# A nanobody against a bacterial HMA domain-containing protein

A lone tryptophan lies near the end of the flexible-looking tail of this bacterial HMA domain-containing protein. The starting nanobody surrounds it, follows the lysine-rich loop before it, and lays CDR3 across the neighbouring β-strands. All structures and binding outcomes here are computed, and none has been tested experimentally.

Target sequence: MTKYTLVVDGMMCGMCESHVNDAVRKAFPVKKVTSSHSRKQTVVVAEEPIDEARLRQVIDATGYTVQSVSCEPYEKKGLFSWGK

Starting nanobody: QVQLQESGGGTVQPGGSLKLSCSAAPEYGYDIFVMGWFRQAPGQEREFVAGILWDDGTTYYADSVKGRFTISRDNAMNAVYLQMNSVKAEDTAVYYCAAEASDLFVDSGEPERYWGQGTQVTVSS

This is the structural model for those sequences.
């Protein structure tokens, strides 16, 4: 999986966060999306790689501004294997 | 942070049944990877009992409980359950709910393990 972290300017409340999250869910088959207006961040987890340019376009279309996008590999392994 | 709260502990006769519950209250932005149960009897190390992968529901059991205990989840309620059937004296322990989770807002954040307070299960005739 891949974790995308976007710096998003213009979100002012939880309704803004939901608006961004819903736009991302509508446009991409994401595993998880979460936004924080206080952190100016949207985080997207997807099993298949997402085109970063299109991800930016989708969020910009909500009326907020993507200032940067970064990504990293994301593995949902525990600190150690349970039962193994 | 993820807060975990267990319930359902008590006294049960050998061969009886008991159901434990654990609810998780993750802080906003936390992603839960796995939830499950450990137990600790007096004078023993805490040992794994059962676990469930949060996304696909794959279950794991300690050999000592296979066929007797069943772990299940309710993703909507952020809850995990342990159905304990055919209980034995050696099942007497404090049962701890555990979760492993990471904060999505932290870059390269490693998952951390969170524990509940524990609930006592006593098997006695």
């Amino acid at each position: 999986m891949t974790k995308y972290t976007l710096v998003v300017d213009g979100m002012m409340c939880g309704m803004c966060e939901s608006h961004v999250n819903d736009a991302v869910r509508k446009a991409f088959p994401v595993k998880k999306v979460t936004s924080s207006h206080s952190r100016k961040q949207t985080v997207v987890v997807a099993e298949e790689p997402i085109d970063e340019a299109r991800l930016r376009q989708v969020i910009d279309a909500t009326g907020y501004t993507v200032q940067s996008v970064s990504c990293e590999p994301y593995e949902k392994k525990g600190l150690f294997s349970w039962g193994k | 942070q993820v807060q975990l709260q267990e319930s359902g502990g008590g006294t049960v006769q050998p061969g009886g049944s008991l159901k434990l519950s654990c609810s998780a209250a993750p802080e906003y932005g936390y992603d839960i990877f796995v939830m499950g149960w450990f137990r600790q009897a007096p004078g023993q190390e805490r040992e794994f009992v059962a676990g469930i992968l949060w996304d696909d529901g794959t279950t794991y059991y300690a050999d000592s409980v296979k066929g007797r205990f069943t772990i299940s989840r309710d993703n909507a309620m952020n809850a995990v359950y342990l159905q304990m059937n055919s209980v034995k004296a050696e099942d007497t322990a404090v049962y701890y709910c555990a979760a492993e989770a990471s904060d999505l807002f932290v870059d390269s954040g490693e998952p951390e393990r969170y524990w509940g307070q524990g609930t006592q299960v006593t098997v006695s005739s």

Numbering runs sequentially along each chain, without an antibody scheme. Target residues are labelled as such, and all others belong to the nanobody. Each design is made from, and compared with, the best so far, called the template.

## CDR1 and the target's strands

The first design is D31→L + P111→Q. D31 in CDR1 forms salt bridges with target K32 and K76 and a hydrogen bond with target Y74, while P111 in CDR3 grazes target K77 and L79. Predicted binding is essentially unchanged, and the template stays. L31 rests against target K31 and Y74, and Q111 hydrogen-bonds to the target K77 backbone, perhaps offsetting the lost polar contacts.

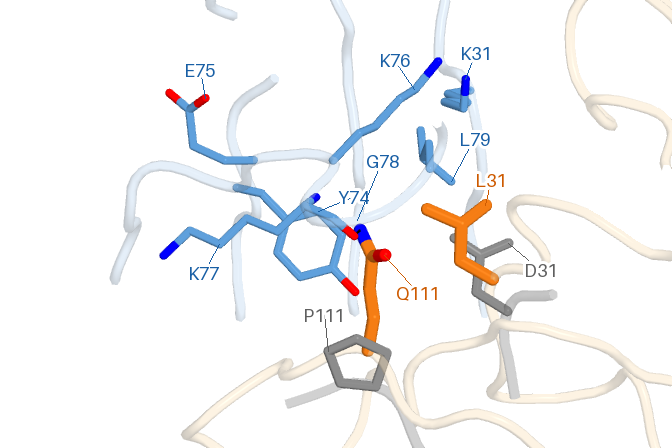
D31→L + P111→Q near target K31, Y74 and K77, with old side chains gray, new ones orange and target residues blue. The close-ups each come from a single predicted structure, whose polar contacts are dashed; the text counts only contacts that most of the models share.

Y28→L + M35→F alters two CDR1 residues. Y28 hydrogen-bonds to target T34 and the backbone of target S35, and M35 just reaches target W82, the tryptophan. Predicted affinity is far lower, and no reliable pose emerges. Leucine cannot replace the tyrosine's hydrogen bonds, although the bulkier F35 could equally be responsible.

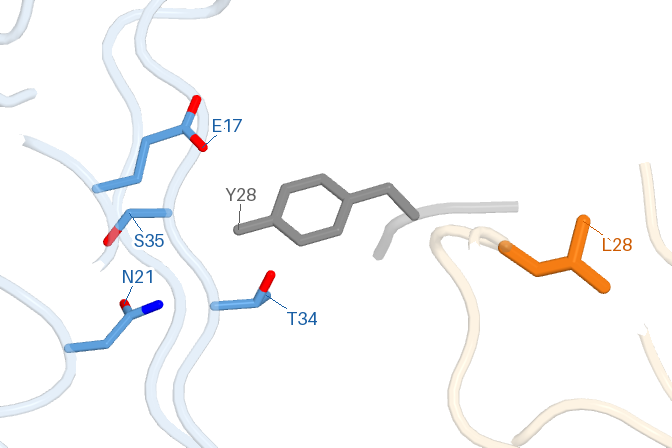
Y28→L, laid onto the template's pose, near target E17, T34 and S35.

In F33→S + L104→Q, F33 starts against target Y74 and K76, and L104 in CDR3 against target K32, T34, V43 and Y74. The design ranks far worse and cannot be placed with confidence. Both edits trade hydrophobic surface for polar groups, which probably weakens the packing around target Y74.

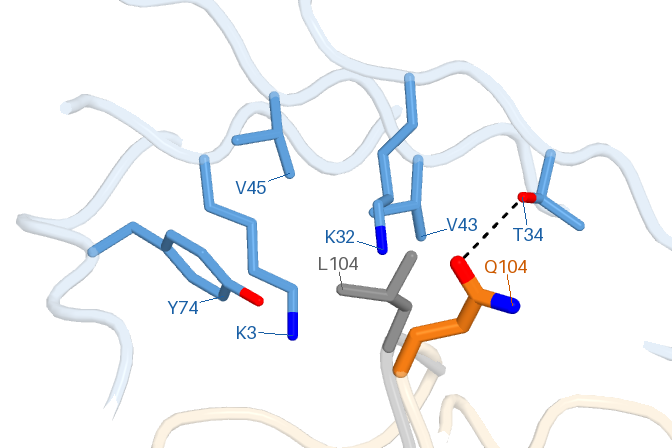
L104→Q among target K32, T34, V43 and Y74.

## CDR3 near target K3 and E72

L104→R + D107→Q changes the same leucine and an aspartate lying close to the like-charged target E72. The predicted effect is strongly negative, with no dependable pose. Arginine would bring positive charge into a partly hydrophobic site flanked by target K3 and K32, plausibly outweighing any relief at 107.

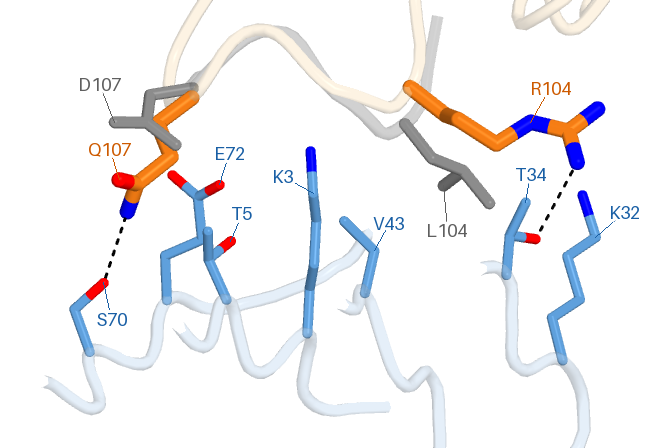
L104→R + D107→Q near target K3, K32, V43 and E72.

S102→V + D107→P pairs another replacement of that aspartate with an edit to a serine that skims target Y74. Predicted binding is improved, and this design becomes the template. V102 sits against target Y74, while P107 only brushes target K3 and E72. Removing the repulsion, stiffening the loop and adding nonpolar contact may each contribute.

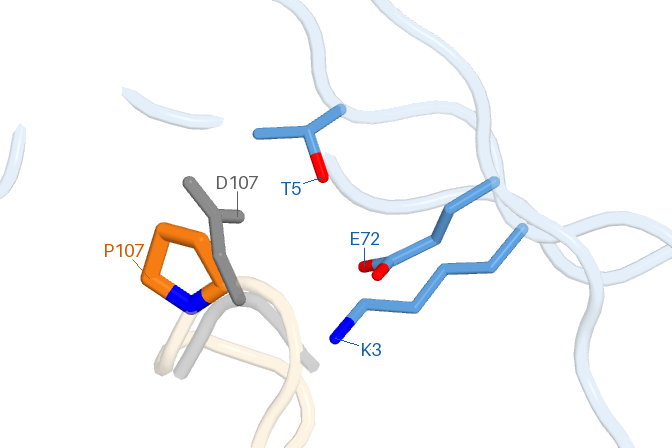
D107→P beside target K3, T5 and E72.

## The two ends of the CDR1 contact

Y28→K + F33→H replaces the tyrosine bonded to target T34 and S35 and the phenylalanine lying on target Y74 and K76. The design ranks better, and both edits are carried forward. K28 keeps the bond to the target S35 backbone and gains a salt bridge with target E17. H33 preserves the ring packing while hydrogen-bonding to target Y74 and the target K77 backbone. These additions apparently outweigh the losses, which include the D31 salt bridge to target K32 and the V102 contact with target Y74.

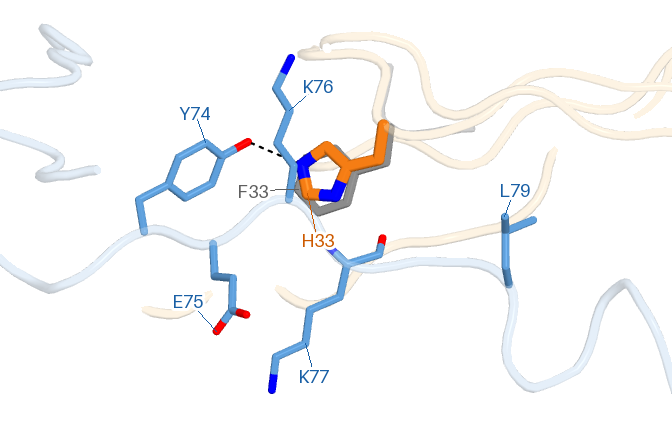
F33→H alongside target Y74, K76 and K77.

## Around target W82 and the leucine site

A98→G + L104→I edits an alanine touching target W82 and the leucine, now nestled among target K32, V43, V45 and Y74. Predicted affinity is lower. G98 hardly reaches the tryptophan, R113 loses it, and I104 no longer meets target V45. Either the missing methyl group or isoleucine's different branching could loosen the fit.

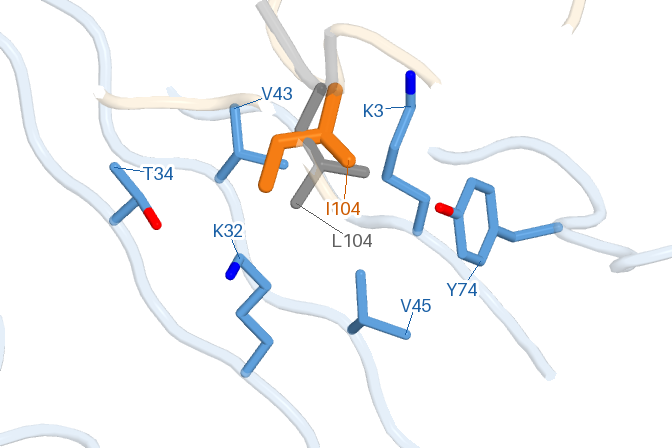
L104→I among target K32, V43, V45 and Y74.

Next comes Y60→I + R113→I, where Y60 in CDR2 contacts target L79 and R113 in CDR3 contacts target W82. The ranking is about the same, so the template is kept. I60 maintains its contact and I113 largely withdraws, suggesting that neither original side chain is essential.

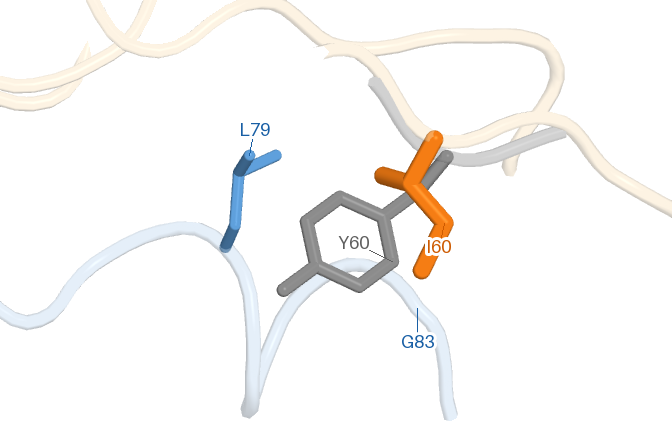
Y60→I near target L79 and G83.

D31→N + L104→F involves the aspartate bonded to target Y74 and K76 and, again, the leucine beside target V43 and V45. Predicted binding is greatly reduced, leaving no trustworthy pose. Phenylalanine may be too large for the leucine's site, but the simultaneous loss of charge at 31 prevents a firm assignment.

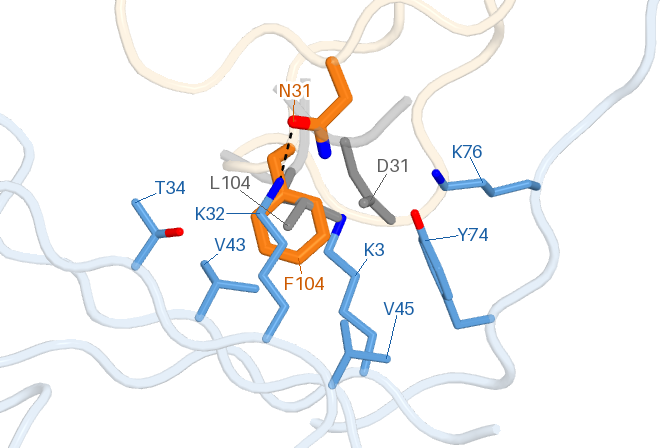
D31→N + L104→F near target K32, V43, Y74 and K76.

## The loop from target K76 to W82

D31→E + L53→Q lengthens that aspartate and replaces a CDR2 leucine resting on target L79. The predicted effect is negative. E31 still bonds to target Y74 and K76, and Q53 touches target G78 and L79. However, Y30 and I32 lose their backbone hydrogen bonds to target K32 and K76, so the longer acid may displace CDR1.

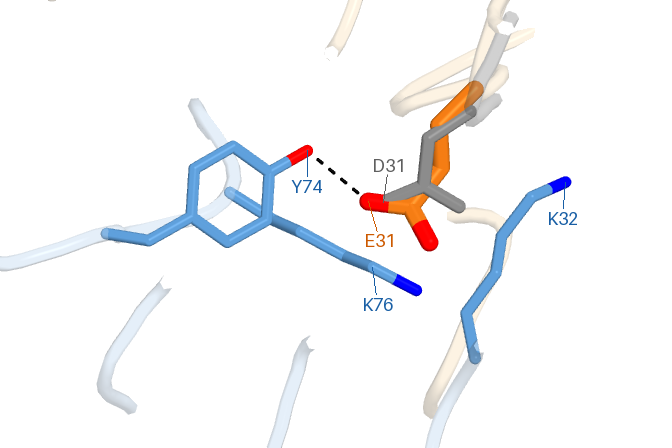
D31→E near target K32, Y74 and K76.

L53→N + E100→D changes the same neighbour of target L79 and shortens a CDR3 glutamate that touches and hydrogen-bonds to target W82. Predicted affinity holds level, and neither edit is adopted. D100 retains both interactions, and N53 adds a hydrogen bond to the target L79 backbone. Position 53 thus seems able to accept a polar residue.

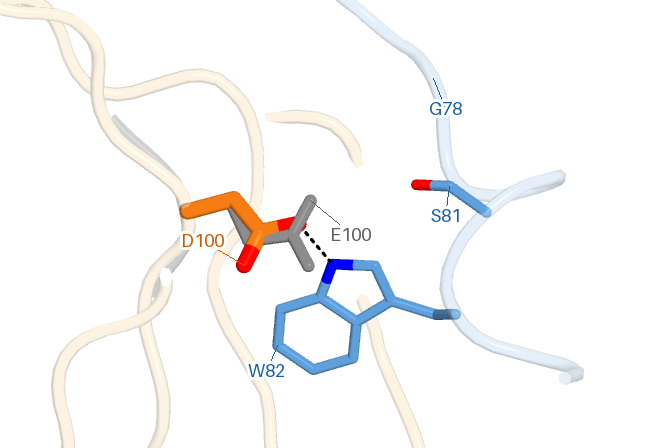
E100→D near target S81 and W82.

## The patch around target R39 and the CDR2 contacts

L53→M + F105→K combines a further change beside target L79 with one to the CDR3 phenylalanine spanning target T34, S35, S36, R39, Q41 and V43. The design ranks worse. M53 touches target G78 and L79, while K105 makes backbone hydrogen bonds with target R39 and Q41 but packs only against the arginine. Lost coverage and neighbouring positive charges are likely costs.

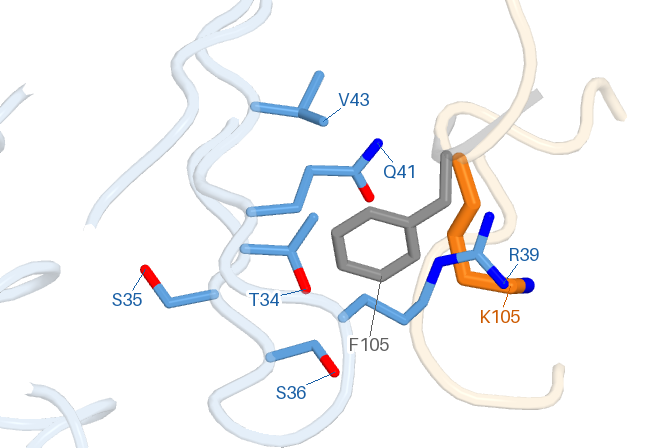
F105→K near target T34, R39, Q41 and V43.

With Y60→V + F105→L, the tyrosine on target L79 and that broadly packed phenylalanine both become aliphatic. Predicted binding is reduced. V60 still meets target L79, but L105 covers just target T34, S36 and R39. Since isoleucine was tolerated at 60, the missing ring at 105 is the likelier cause.

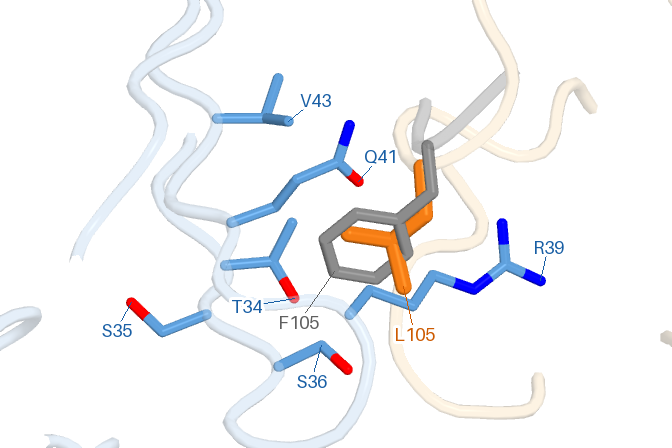
F105→L near target T34, S36 and R39.

Y30→F + E100→D concerns a CDR1 tyrosine whose backbone bonds to target K32, and the glutamate at target W82. The predicted effect is neutral, and the template stands. Both positions keep their contacts, as expected if the Y30 hydroxyl contributes little and either acid can reach the tryptophan.

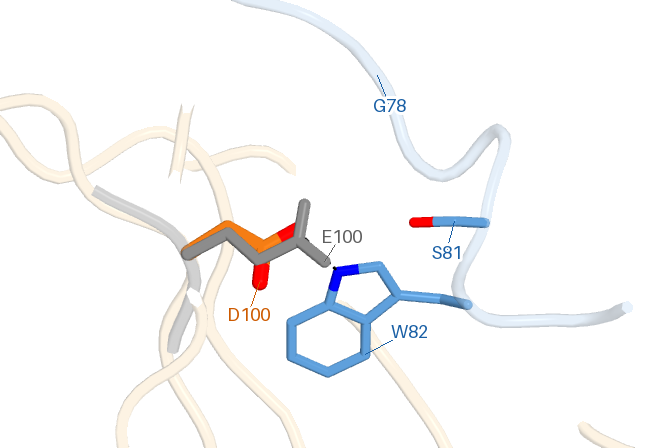
E100→D beside target G78, S81 and W82.

D31→K + D55→Q replaces aspartates in CDR1 and CDR2 that each form a salt bridge with target K76. Predicted affinity falls sharply, and the pose becomes uncertain. The earlier D31→L design lost one acid without evident cost, but removing both and adding a lysine probably sets up repulsion with this basic surface.

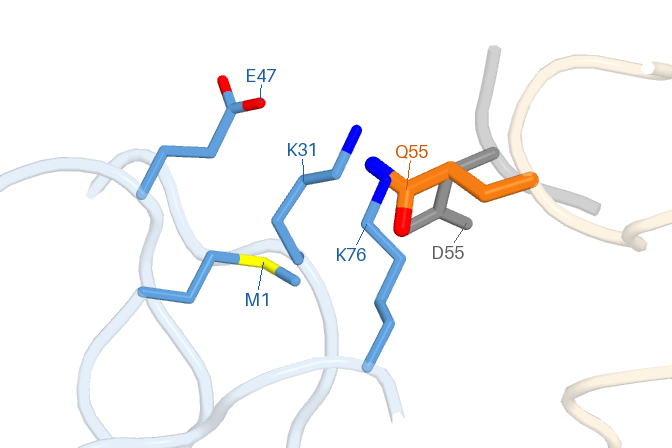
D55→Q near target K31, E47 and K76.

## Position 33 and the CDR3 tip

H33→F + F105→P changes the histidine bonded to target Y74 and K77 and the phenylalanine spread between target T34 and V43. This design ranks much worse. F33 keeps the packing without the hydrogen bonds, and P105 touches only target R39, which also gains a salt bridge from D103. Phenylalanine served at 33 in earlier templates, so proline's poor coverage and constrained backbone probably explain more of the drop.

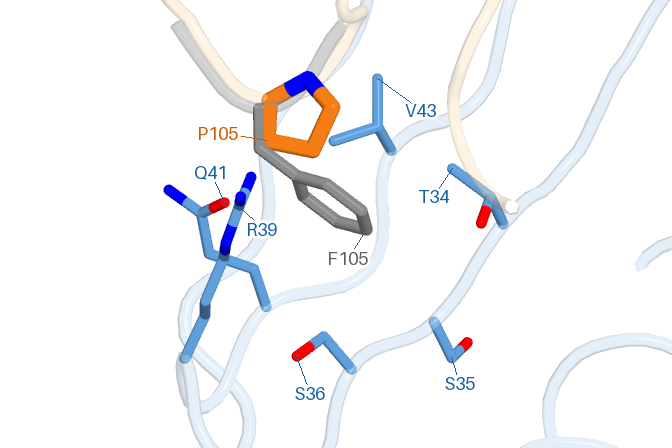
F105→P near target S36, R39 and Q41.

H33→L + P107→D replaces that histidine and the proline lightly contacting target K3 and E72. Predicted binding is reduced. L33 touches only target K76, and D107 again lies near the negative charge of target E72. Both changes could be costly, and their shares cannot be separated.

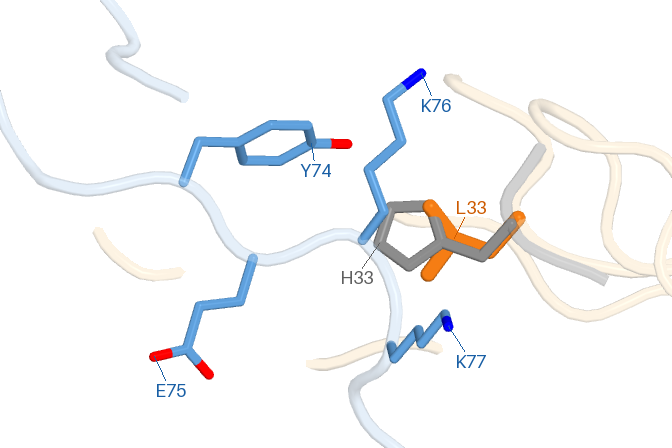
H33→L near target Y74, K76 and K77.

## What the target asks of a binder

The best design carries Y28→K + F33→H + S102→V + D107→P. It ranks far better than the start, and its predicted interface is moderately confident.

Final nanobody: QVQLQESGGGTVQPGGSLKLSCSAAPEKGYDIHVMGWFRQAPGQEREFVAGILWDDGTTYYADSVKGRFTISRDNAMNAVYLQMNSVKAEDTAVYYCAAEAVDLFVPSGEPERYWGQGTQVTVSS

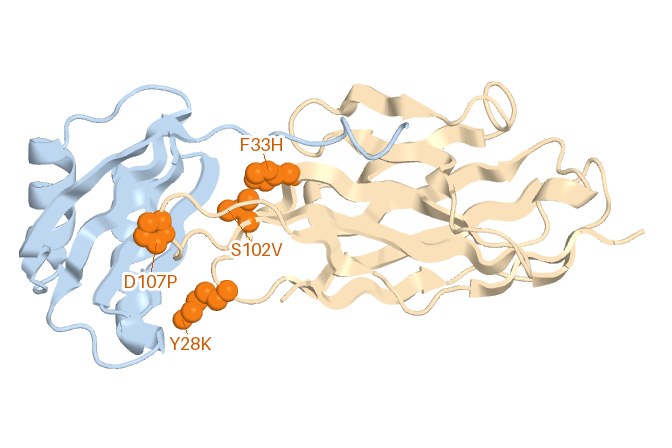
The final complex, with the target pale blue, the nanobody pale orange and side chains that differ from the start as orange spheres.

Because edits came in pairs, preferences at individual positions remain inferences. On the target's strands, the predictions favor leucine at 104 beside target V43, V45 and Y74, and phenylalanine at 105 across the patch around target R39. Every design replacing either ranks worse.

In CDR1, they favor lysine at 28 facing target E17, and at 33 a ring that can hydrogen-bond, such as histidine. Aspartates at 31 and 55 complement target K76, while V34, F38, F48, A98 and an acid at 100 surround target W82. Valine at 102 with proline at 107 suits CDR3, and positions 30, 53, 60 and 113 tolerate some substitution.

The predictions argue against an acid beside target E72, positive charge at 31, 104 or 105, and edits that pull the CDR1 backbone away from target K32 and K76.